# Side-chain substitutions at a nanobody interface with a DUF6894 protein

A site that mixes charged and nonpolar groups poses a chemical problem: a binder must cover the hydrophobic surface without stripping water from charges that it cannot pair. The site examined here, on a DUF6894 family protein from *Methylobacterium*, combined acidic, basic, aliphatic and aromatic side chains.

Target sequence: MYQRYFFDLTDGLTTIRDDRGVEVYGLSMAVLYAREAVEEMRQSGELIQFGDDWQFLVRTDDGTVLATVDVSGVYSLN

Starting nanobody sequence: DVQLVESGGGLVQPGGSLRLSCAASGFTFSSYDMGWFRQAPGKEREFIGSIDRSGGETFYAVSEKGRFTISRDNSKNTLYLQMNSLRPEDTAVYYCAANKLRLVPVLWDYWGQGTLVTVSS

In silico complex, binder last:
Amino acid sequence: MYQRYFFDLTDGLTTIRDDRGVEVYGLSMAVLYAREAVEEMRQSGELIQFGDDWQFLVRTDDGTVLATVDVSGVYSLN
Amino acid sequence: DVQLVESGGGLVQPGGSLRLSCAASGFTFSSYDMGWFRQAPGKEREFIGSIDRSGGETFYAVSEKGRFTISRDNSKNTLYLQMNSLRPEDTAVYYCAANKLRLVPVLWDYWGQGTLVTVSS
Repeated sequence: MYQRYFFDLTDGLTTIRDDRGVEVYGLSMAVLYAREAVEEMRQSGELIQFGDDWQFLVRTDDGTVLATVDVSGVYSLN
Repeated sequence: DVQLVESGGGLVQPGGSLRLSCAASGFTFSSYDMGWFRQAPGKEREFIGSIDRSGGETFYAVSEKGRFTISRDNSKNTLYLQMNSLRPEDTAVYYCAANKLRLVPVLWDYWGQGTLVTVSS
């Protein structure tokens, strides 16, 4: 079933709200979208801006958080 | 340098129309989804709508009630907002913004300086 999910970015202190959302087929697909967005951010170099404590909050329009997806910073150099 | 420059704002009577433009430079315009936002005095910034990078799909916030149309011309690196049936509550500074992410519309990388629209009799 298609539902509109919203993809906020947060580190627990600052939240960048998704004002639009995306209609996708079910929560598993919404989580996949968030993971693909993290990969896009990695490929573009944007992950450097978002340290290790950032995550996507996958939520409904009423604010109910259904899943989280970690957004990793640049620390694979260990 | 990346720049987004809005133009076309001004004073207009209730019921009137305006067409805003947003000229982009310093980045590959056709690789970004584009959006319009506005901020009225003393209020939080409000999302108006967006258009995908190919220009094939638009999304509008429910609050605009079908009065606004977003379009883009990738050959001119320009985003447009056609505003019809303007009301005093549409008075705000209007901003364009650019989003590189394809799947989720949360991260707006670039912003314009804004153009003022005043709707007053």

All structures and binding outcomes were computational predictions, and none was measured. Numbering is sequential along each chain rather than by an antibody scheme. Each trial made substitutions in the working design, meaning the best binder so far, and was compared with it.

## CDR2 and the centre of CDR3

Trial 1 changed phenylalanine 59 to tyrosine in CDR2, with leucine 103 to histidine and proline 105 to tryptophan in CDR3. Phe59 had touched target Arg4 and Arg20, Leu103 target Tyr33 and Glu36, and Pro105 target Asp18, Arg20, Gly21 and Val22. Given these substitutions, the binder was predicted to bind better, and it became the working design. Tyr59 kept both partners and Trp105 lay against target Arg20 and Val22. His103 met target Tyr33 and Ala37 and hydrogen-bonded to Glu40. That polar pairing may have helped, although no substitution was isolated.

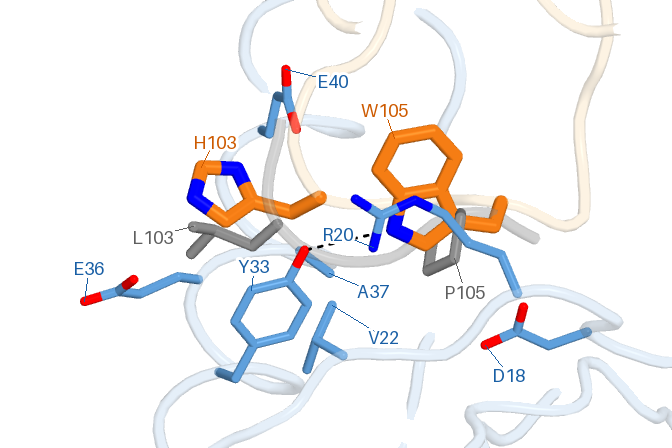
Proline 105 to tryptophan and leucine 103 to histidine, with old side chains gray, new ones orange, and target residues including Arg20, Tyr33 and Glu40 blue. These views use one predicted model apiece and draw its polar contacts as dashes; some don't hold up in repeat predictions, and the text doesn't count them.

Trial 2 changed serine 50 to glycine in CDR2, with leucine 101 and valine 104 each to tyrosine. Ser50 had hydrogen-bonded to target Arg20, Leu101 had touched target Glu40 and Glu46, and Val104 target Ala37, Met41 and Phe56. The modelled complex seemed far more loosely bound. No reliable arrangement emerged, so crowding at position 104 remained a conjecture.

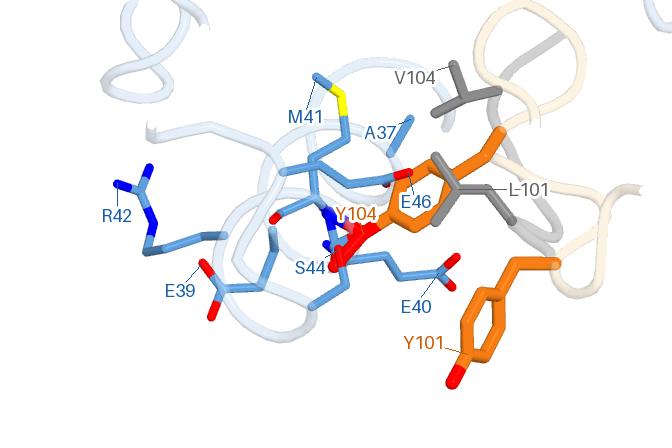
Valine 104 and leucine 101 each to tyrosine, with target Ala37, Glu40, Met41 and Glu46.

Trial 3 changed leucine 107 to isoleucine, where the leucine had rested on target Met41 and Phe50. Following this substitution, predicted binding was about the same, and leucine was retained. Ile107 contacted target Glu46 and Phe50, suggesting that either isomer could cover the aromatic ring.

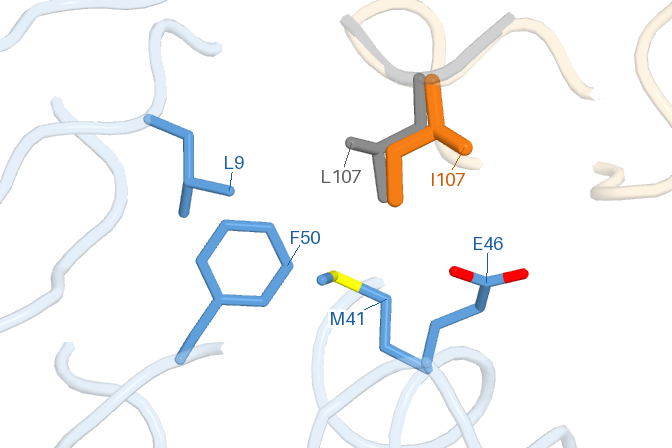
Leucine 107 to isoleucine, with target Leu9, Met41, Glu46 and Phe50.

Trial 4 combined tyrosine 59 to leucine, leucine 101 to proline and valine 104 to tryptophan. On the target, the original residues had respectively met Arg4 and Arg20; Glu40 and Glu46; and Ala37, Met41 and Phe56. This variant was predicted to bind far worse and was dropped. It could not be placed with confidence; proline may have distorted the loop, or tryptophan may have been too bulky.

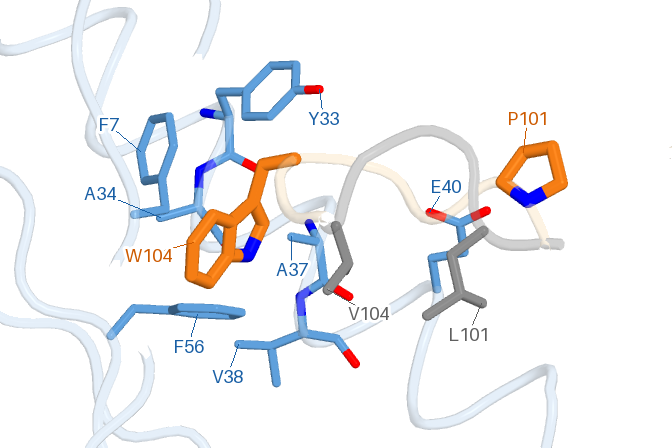
Valine 104 to tryptophan and leucine 101 to proline, overlaid on the earlier design's pose, with target Tyr33, Ala37, Glu40 and Phe56.

## CDR3 along the target's acidic helical surface

Trial 5 changed tyrosine 59 to phenylalanine, leucine 101 to serine and arginine 102 to lysine. Tyr59 had adjoined target Arg4 and Arg20, and Leu101 target Glu40 and Glu46, while Arg102 had made a backbone hydrogen bond to target Glu40. According to the model, binding decreased greatly. Phe59 kept its partners, Ser101 hydrogen-bonded to target Glu40, and Lys102 made backbone bonds to target Tyr33 and Glu40. Binder His103 gained a bond to target Glu36, but Val104 lost target Phe56. The added polar contacts apparently did not compensate for lost nonpolar packing.

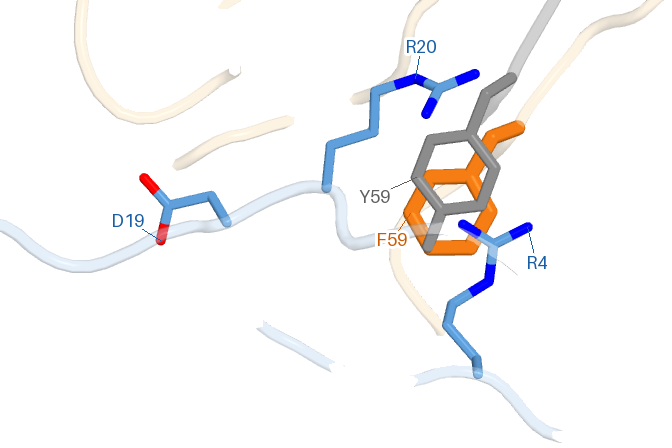
Tyrosine 59 to phenylalanine, with target Arg4, Asp19 and Arg20.

Trial 6 changed only leucine 101 to alanine, shortening the side chain that had lain against target Glu40 and Glu46. The binder was expected to bind much less tightly. Ala101 merely grazed Glu40, which suggested that this position needed enough bulk to reach the target surface.

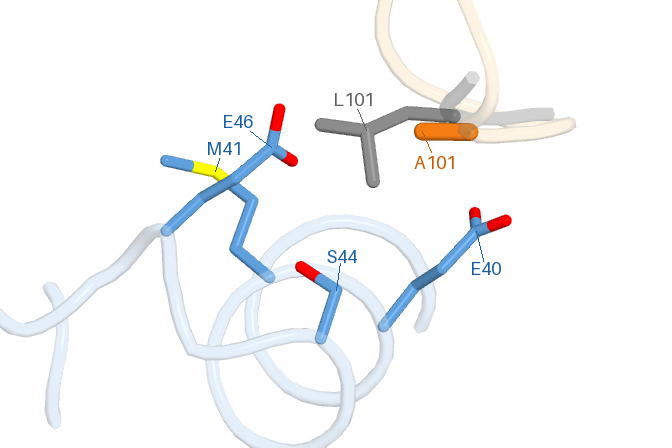
Leucine 101 to alanine, with target Glu40, Met41, Ser44 and Glu46.

Trial 7 changed serine 50 to glutamine, and valines 104 and 106 each to leucine. Ser50 had bonded to target Arg20, Val104 had touched target Ala37, Met41 and Phe56, and Val106 target Leu9, Ile16 and Asp18. Given these substitutions, the binder was predicted to bind far worse. Its position was uncertain, possibly because the longer side chains could not all be accommodated.

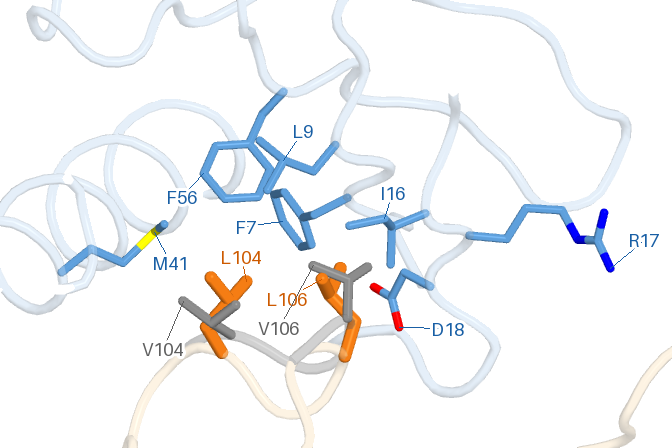
Valines 106 and 104 each to leucine, with target Leu9, Ile16, Met41 and Phe56.

Trial 8 changed arginine 102 to tryptophan, at a residue joined to target Glu40 by a backbone hydrogen bond. The computed complex seemed much more loosely bound and had no dependable geometry. The backbone contact alone did not explain this; ring bulk or the loss of positive charge near an acidic surface may have mattered.

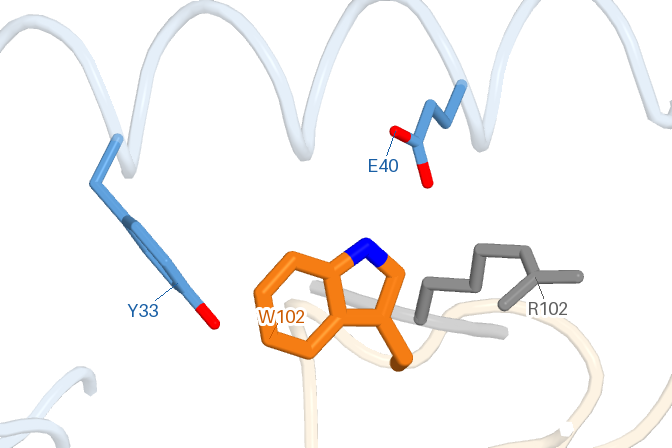
Arginine 102 to tryptophan, with target Tyr33 and Glu40.

Trial 9 changed aspartate 109 to asparagine, where the aspartate had sat near the similarly charged target Glu46. Following this substitution, the complex showed essentially unchanged predicted binding, and aspartate stayed. Asn109 hydrogen-bonded to Glu46, and binder Leu101 and Val104 gained target Met41 and Phe7, respectively. However, binder His103 lost its contact with target Ala37 and its bonds to Glu40, perhaps cancelling the gains.

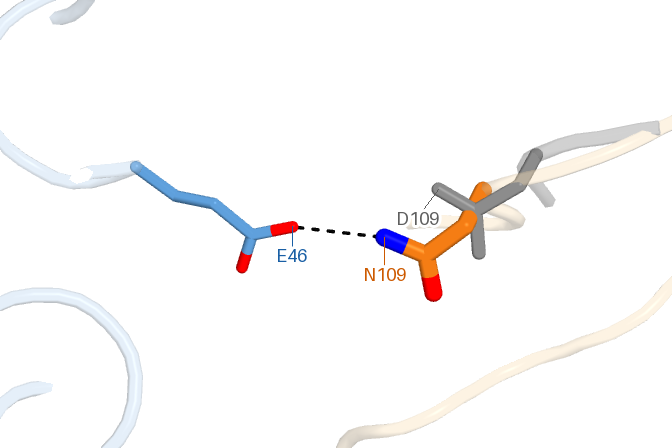
Aspartate 109 to asparagine, with target Glu46.

Trial 10 combined serine 50 to phenylalanine, leucine 101 to tyrosine and histidine 103 to arginine. Ser50 had bonded to target Arg20, Leu101 had met target Glu40 and Glu46, and His103 had engaged target Tyr33, Ala37 and Glu40. The variant was discarded, with far weaker predicted binding. No trustworthy structure resulted, and any of the enlarged side chains could have interfered.

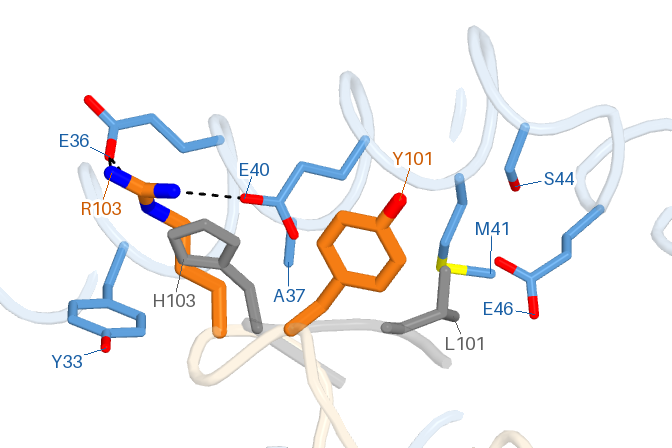
Histidine 103 to arginine and leucine 101 to tyrosine, with target Tyr33, Glu36, Glu40 and Glu46.

Trial 11 changed arginine 102 to alanine, valine 104 to phenylalanine and tryptophan 105 to threonine. Their respective target partners had been Glu40; Ala37, Met41 and Phe56; and Arg20 and Val22. According to the model, these substitutions decreased binding. Ala102 kept the backbone bond, but Phe104 moved to target Asp18, Arg20 and Val22, with a backbone bond to Tyr33, while Thr105 met target Phe56. This exchange of partners suggested a less favorable loop arrangement, despite new hydrogen bonds from binder Tyr59 to the target Arg20 backbone and from His103 to target Glu36.

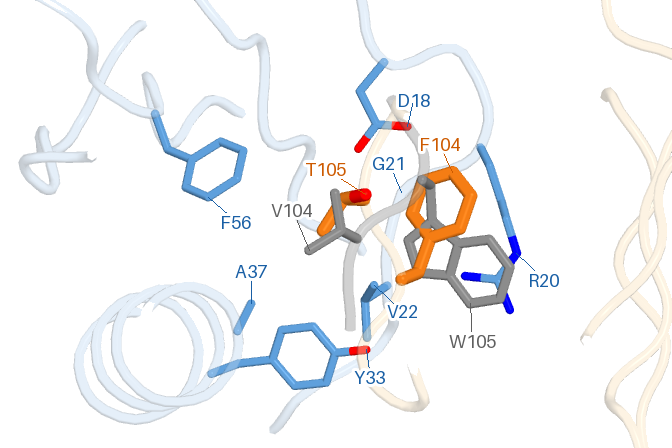
Valine 104 to phenylalanine and tryptophan 105 to threonine, with target Asp18, Arg20, Val22 and Phe56.

Trial 12 changed leucine 101 to phenylalanine, at the position resting on target Glu40 and Glu46. The binder was expected to bind more tightly, and this became the working design. Phe101 lay against target Glu40 and Met41. Its ring probably covered the methionine and the glutamate's nonpolar stem more fully, consistent with the loss predicted for alanine.

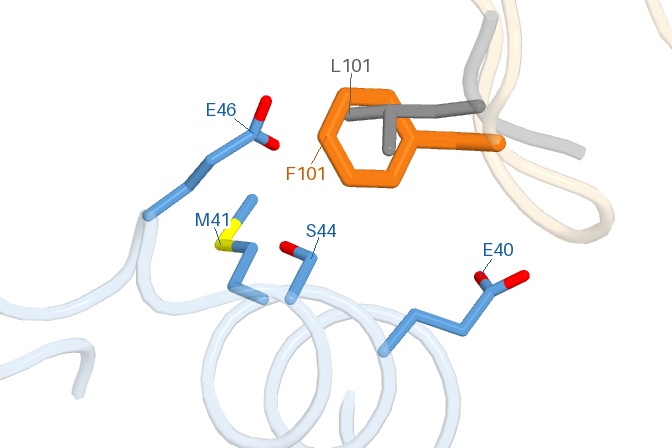
Leucine 101 to phenylalanine, with target Glu40, Met41, Ser44 and Glu46.

## The surface around target Arg20

Trial 13 changed tyrosine 59 to glutamine and tryptophan 105 to lysine. Both rings had contacted target Arg20, and Tyr59 also target Arg4. Given this pair, the binder was predicted to bind far worse. No convincing placement was found. Aromatic faces can interact favorably with arginine, so removing them while adding a positive charge was a plausible cause.

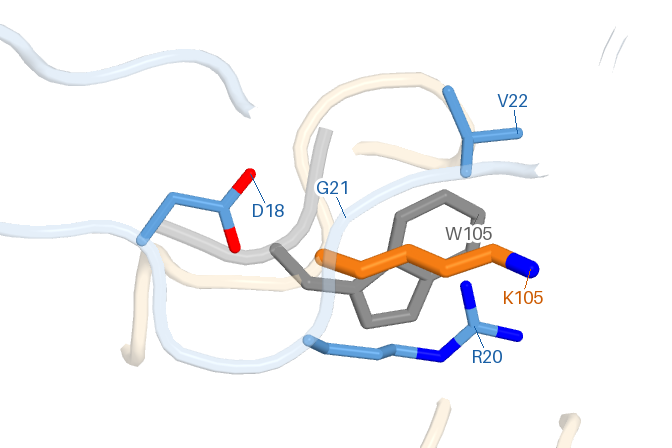
Tryptophan 105 to lysine, overlaid on the earlier design's pose, with target Asp18, Arg20 and Val22.

Trial 14 changed tyrosine 59 to glutamate and tryptophan 105 to isoleucine, replacing the same rings beside the target arginines. The modelled complex seemed far more loosely bound. Glu59 nevertheless formed salt bridges with target Arg4 and Arg20, and Ile105 touched target Asp18, Arg20 and Gly21. Charge pairing carries a desolvation cost and may have been a poor replacement for aromatic packing.

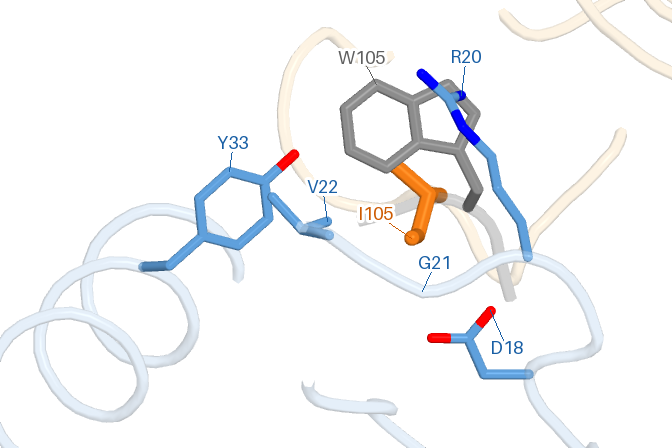
Tryptophan 105 to isoleucine, with target Asp18, Arg20 and Gly21.

Trial 15 changed serine 50 to glycine alone, where the serine had hydrogen-bonded to target Arg20. Following this substitution, predicted binding was severely impaired. Gly50 made no persistent contact, binder framework residue Phe47 lost target Arg20, and Val106 lost target Ile16. Binder Lys100, His103 and Trp108 gained contacts with target Glu46, Tyr33 and Asp19, respectively, but these did not compensate. The serine hydroxyl probably helped to position Arg20.

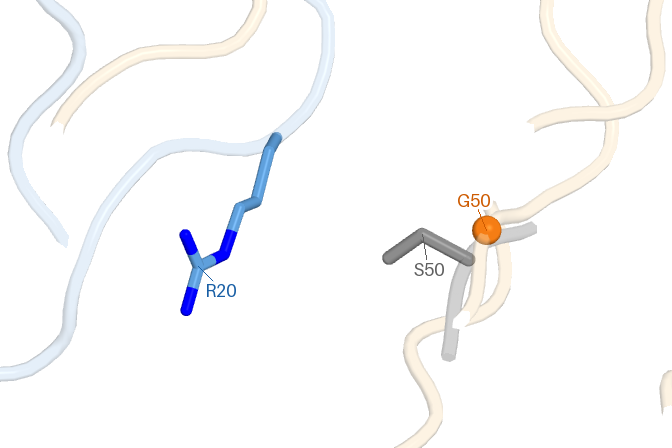
Serine 50 to glycine, with target Arg20.

Trial 16 changed tyrosine 59 to threonine, replacing the ring that had adjoined target Arg4 and Arg20. This variant had much weaker predicted binding and was set aside. Its contacts could not be assigned reliably, but a short, branched side chain seemed unlikely to span both arginines.

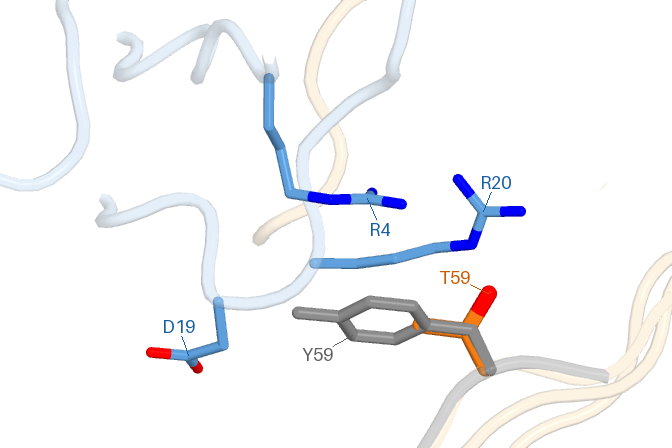
Tyrosine 59 to threonine, overlaid on the earlier design's pose, with target Arg4, Asp19 and Arg20.

## The nonpolar patch and adjoining helix

Trial 17 changed valine 106 to alanine and leucine 107 to isoleucine. Val106 had touched target Leu9, Ile16 and Asp18, and Leu107 target Leu9 and Phe50. According to the model, binding increased, and both substitutions entered the working design. Ala106 retained target Ile16 and Asp18, while Ile107 contacted target Leu9, Met41 and Phe50. Isoleucine alone had been neutral in an earlier design, so a smaller neighbor may have let it settle, although alanine was never tested separately.

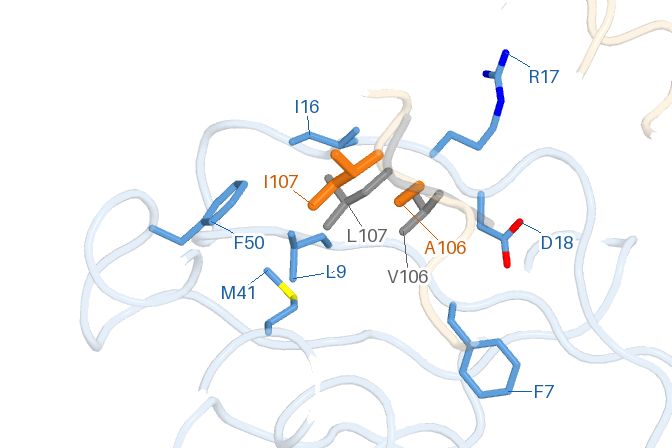
Valine 106 to alanine and leucine 107 to isoleucine, with target Leu9, Ile16, Met41 and Phe50.

Trial 18 combined phenylalanine 101 to isoleucine, histidine 103 to proline and isoleucine 107 to asparagine. Phe101 had covered target Glu40, Met41 and Glu46; His103 target Tyr33, Glu36, Ala37 and Glu40; and Ile107 target Leu9, Met41 and Phe50. The binder was expected to bind far less tightly, and its orientation was unresolved. Proline's inability to donate hydrogen bonds, reduced coverage at 101 and a polar amide at 107 could each have contributed.

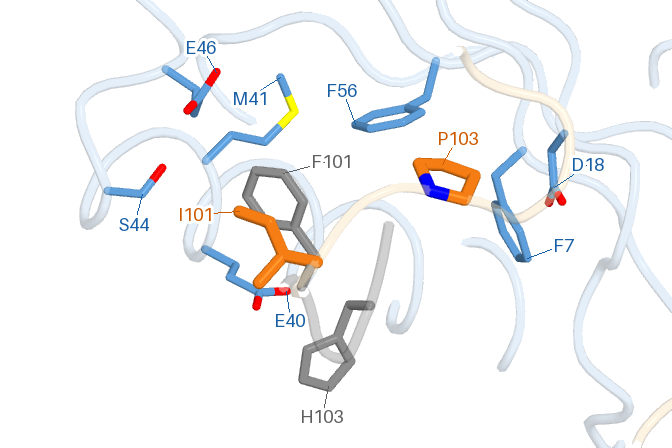
Histidine 103 to proline and phenylalanine 101 to isoleucine, overlaid on the earlier design's pose, with target Glu40, Met41 and Glu46.

Trial 19 changed histidine 103 to arginine alone. The histidine had touched target Tyr33, Glu36 and Ala37 and made backbone and side-chain hydrogen bonds to Glu40. Given arginine, the binder was predicted to bind far worse. Arg103 kept target Tyr33 and formed a salt bridge with Glu36 but lost Ala37 and Glu40, while binder Arg102 and Trp105 lost hydrogen bonds to Tyr33. The longer side chain probably disrupted a network that suited histidine.

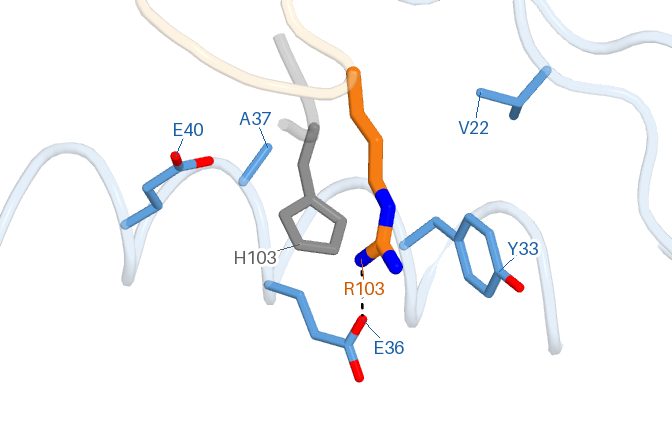
Histidine 103 to arginine, with target Tyr33, Glu36, Ala37 and Glu40.

## The whole interface

The best design came from trial 17 and carried Tyr59, Phe101, His103, Trp105, Ala106 and Ile107. It was predicted to bind far better than the starting nanobody, through a confidently modelled interface.

Final sequence: DVQLVESGGGLVQPGGSLRLSCAASGFTFSSYDMGWFRQAPGKEREFIGSIDRSGGETYYAVSEKGRFTISRDNSKNTLYLQMNSLRPEDTAVYYCAANKFRHVWAIWDYWGQGTLVTVSS

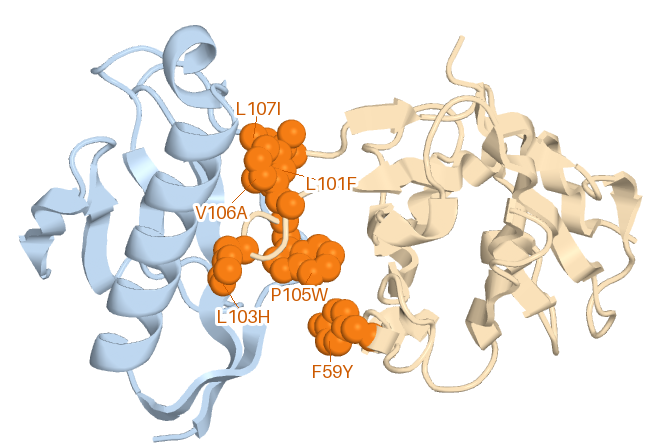
The final complex, with the target pale blue, the binder pale orange, and side chains differing from the start as orange spheres.

Around target Arg20, the predictions favored a hydrogen-bonding serine at binder position 50 and aromatic rings at 59 and, less certainly, 105, alongside the unvaried Phe47. Along the helical surface, they favored a large nonpolar residue at 101, preferably phenylalanine, with Arg102 retained and His103 bonded to target Glu40. Against the nonpolar patch, they favored compact residues at 104 and 106 and a branched aliphatic residue at 107.

The predictions disfavored glycine at 50, threonine at 59, alanine at 101, tryptophan at 102 and arginine at 103. Every enlargement of binder Val104 also fared worse, although always alongside other substitutions. Neutralizing binder Asp109 gave no gain, and variants with new salt bridges at 59 or 103 lost ground. Despite the target's many charges, the predictions favored close shape fit, aromatic cover for its arginines and well-placed hydrogen bonds over added charge pairing.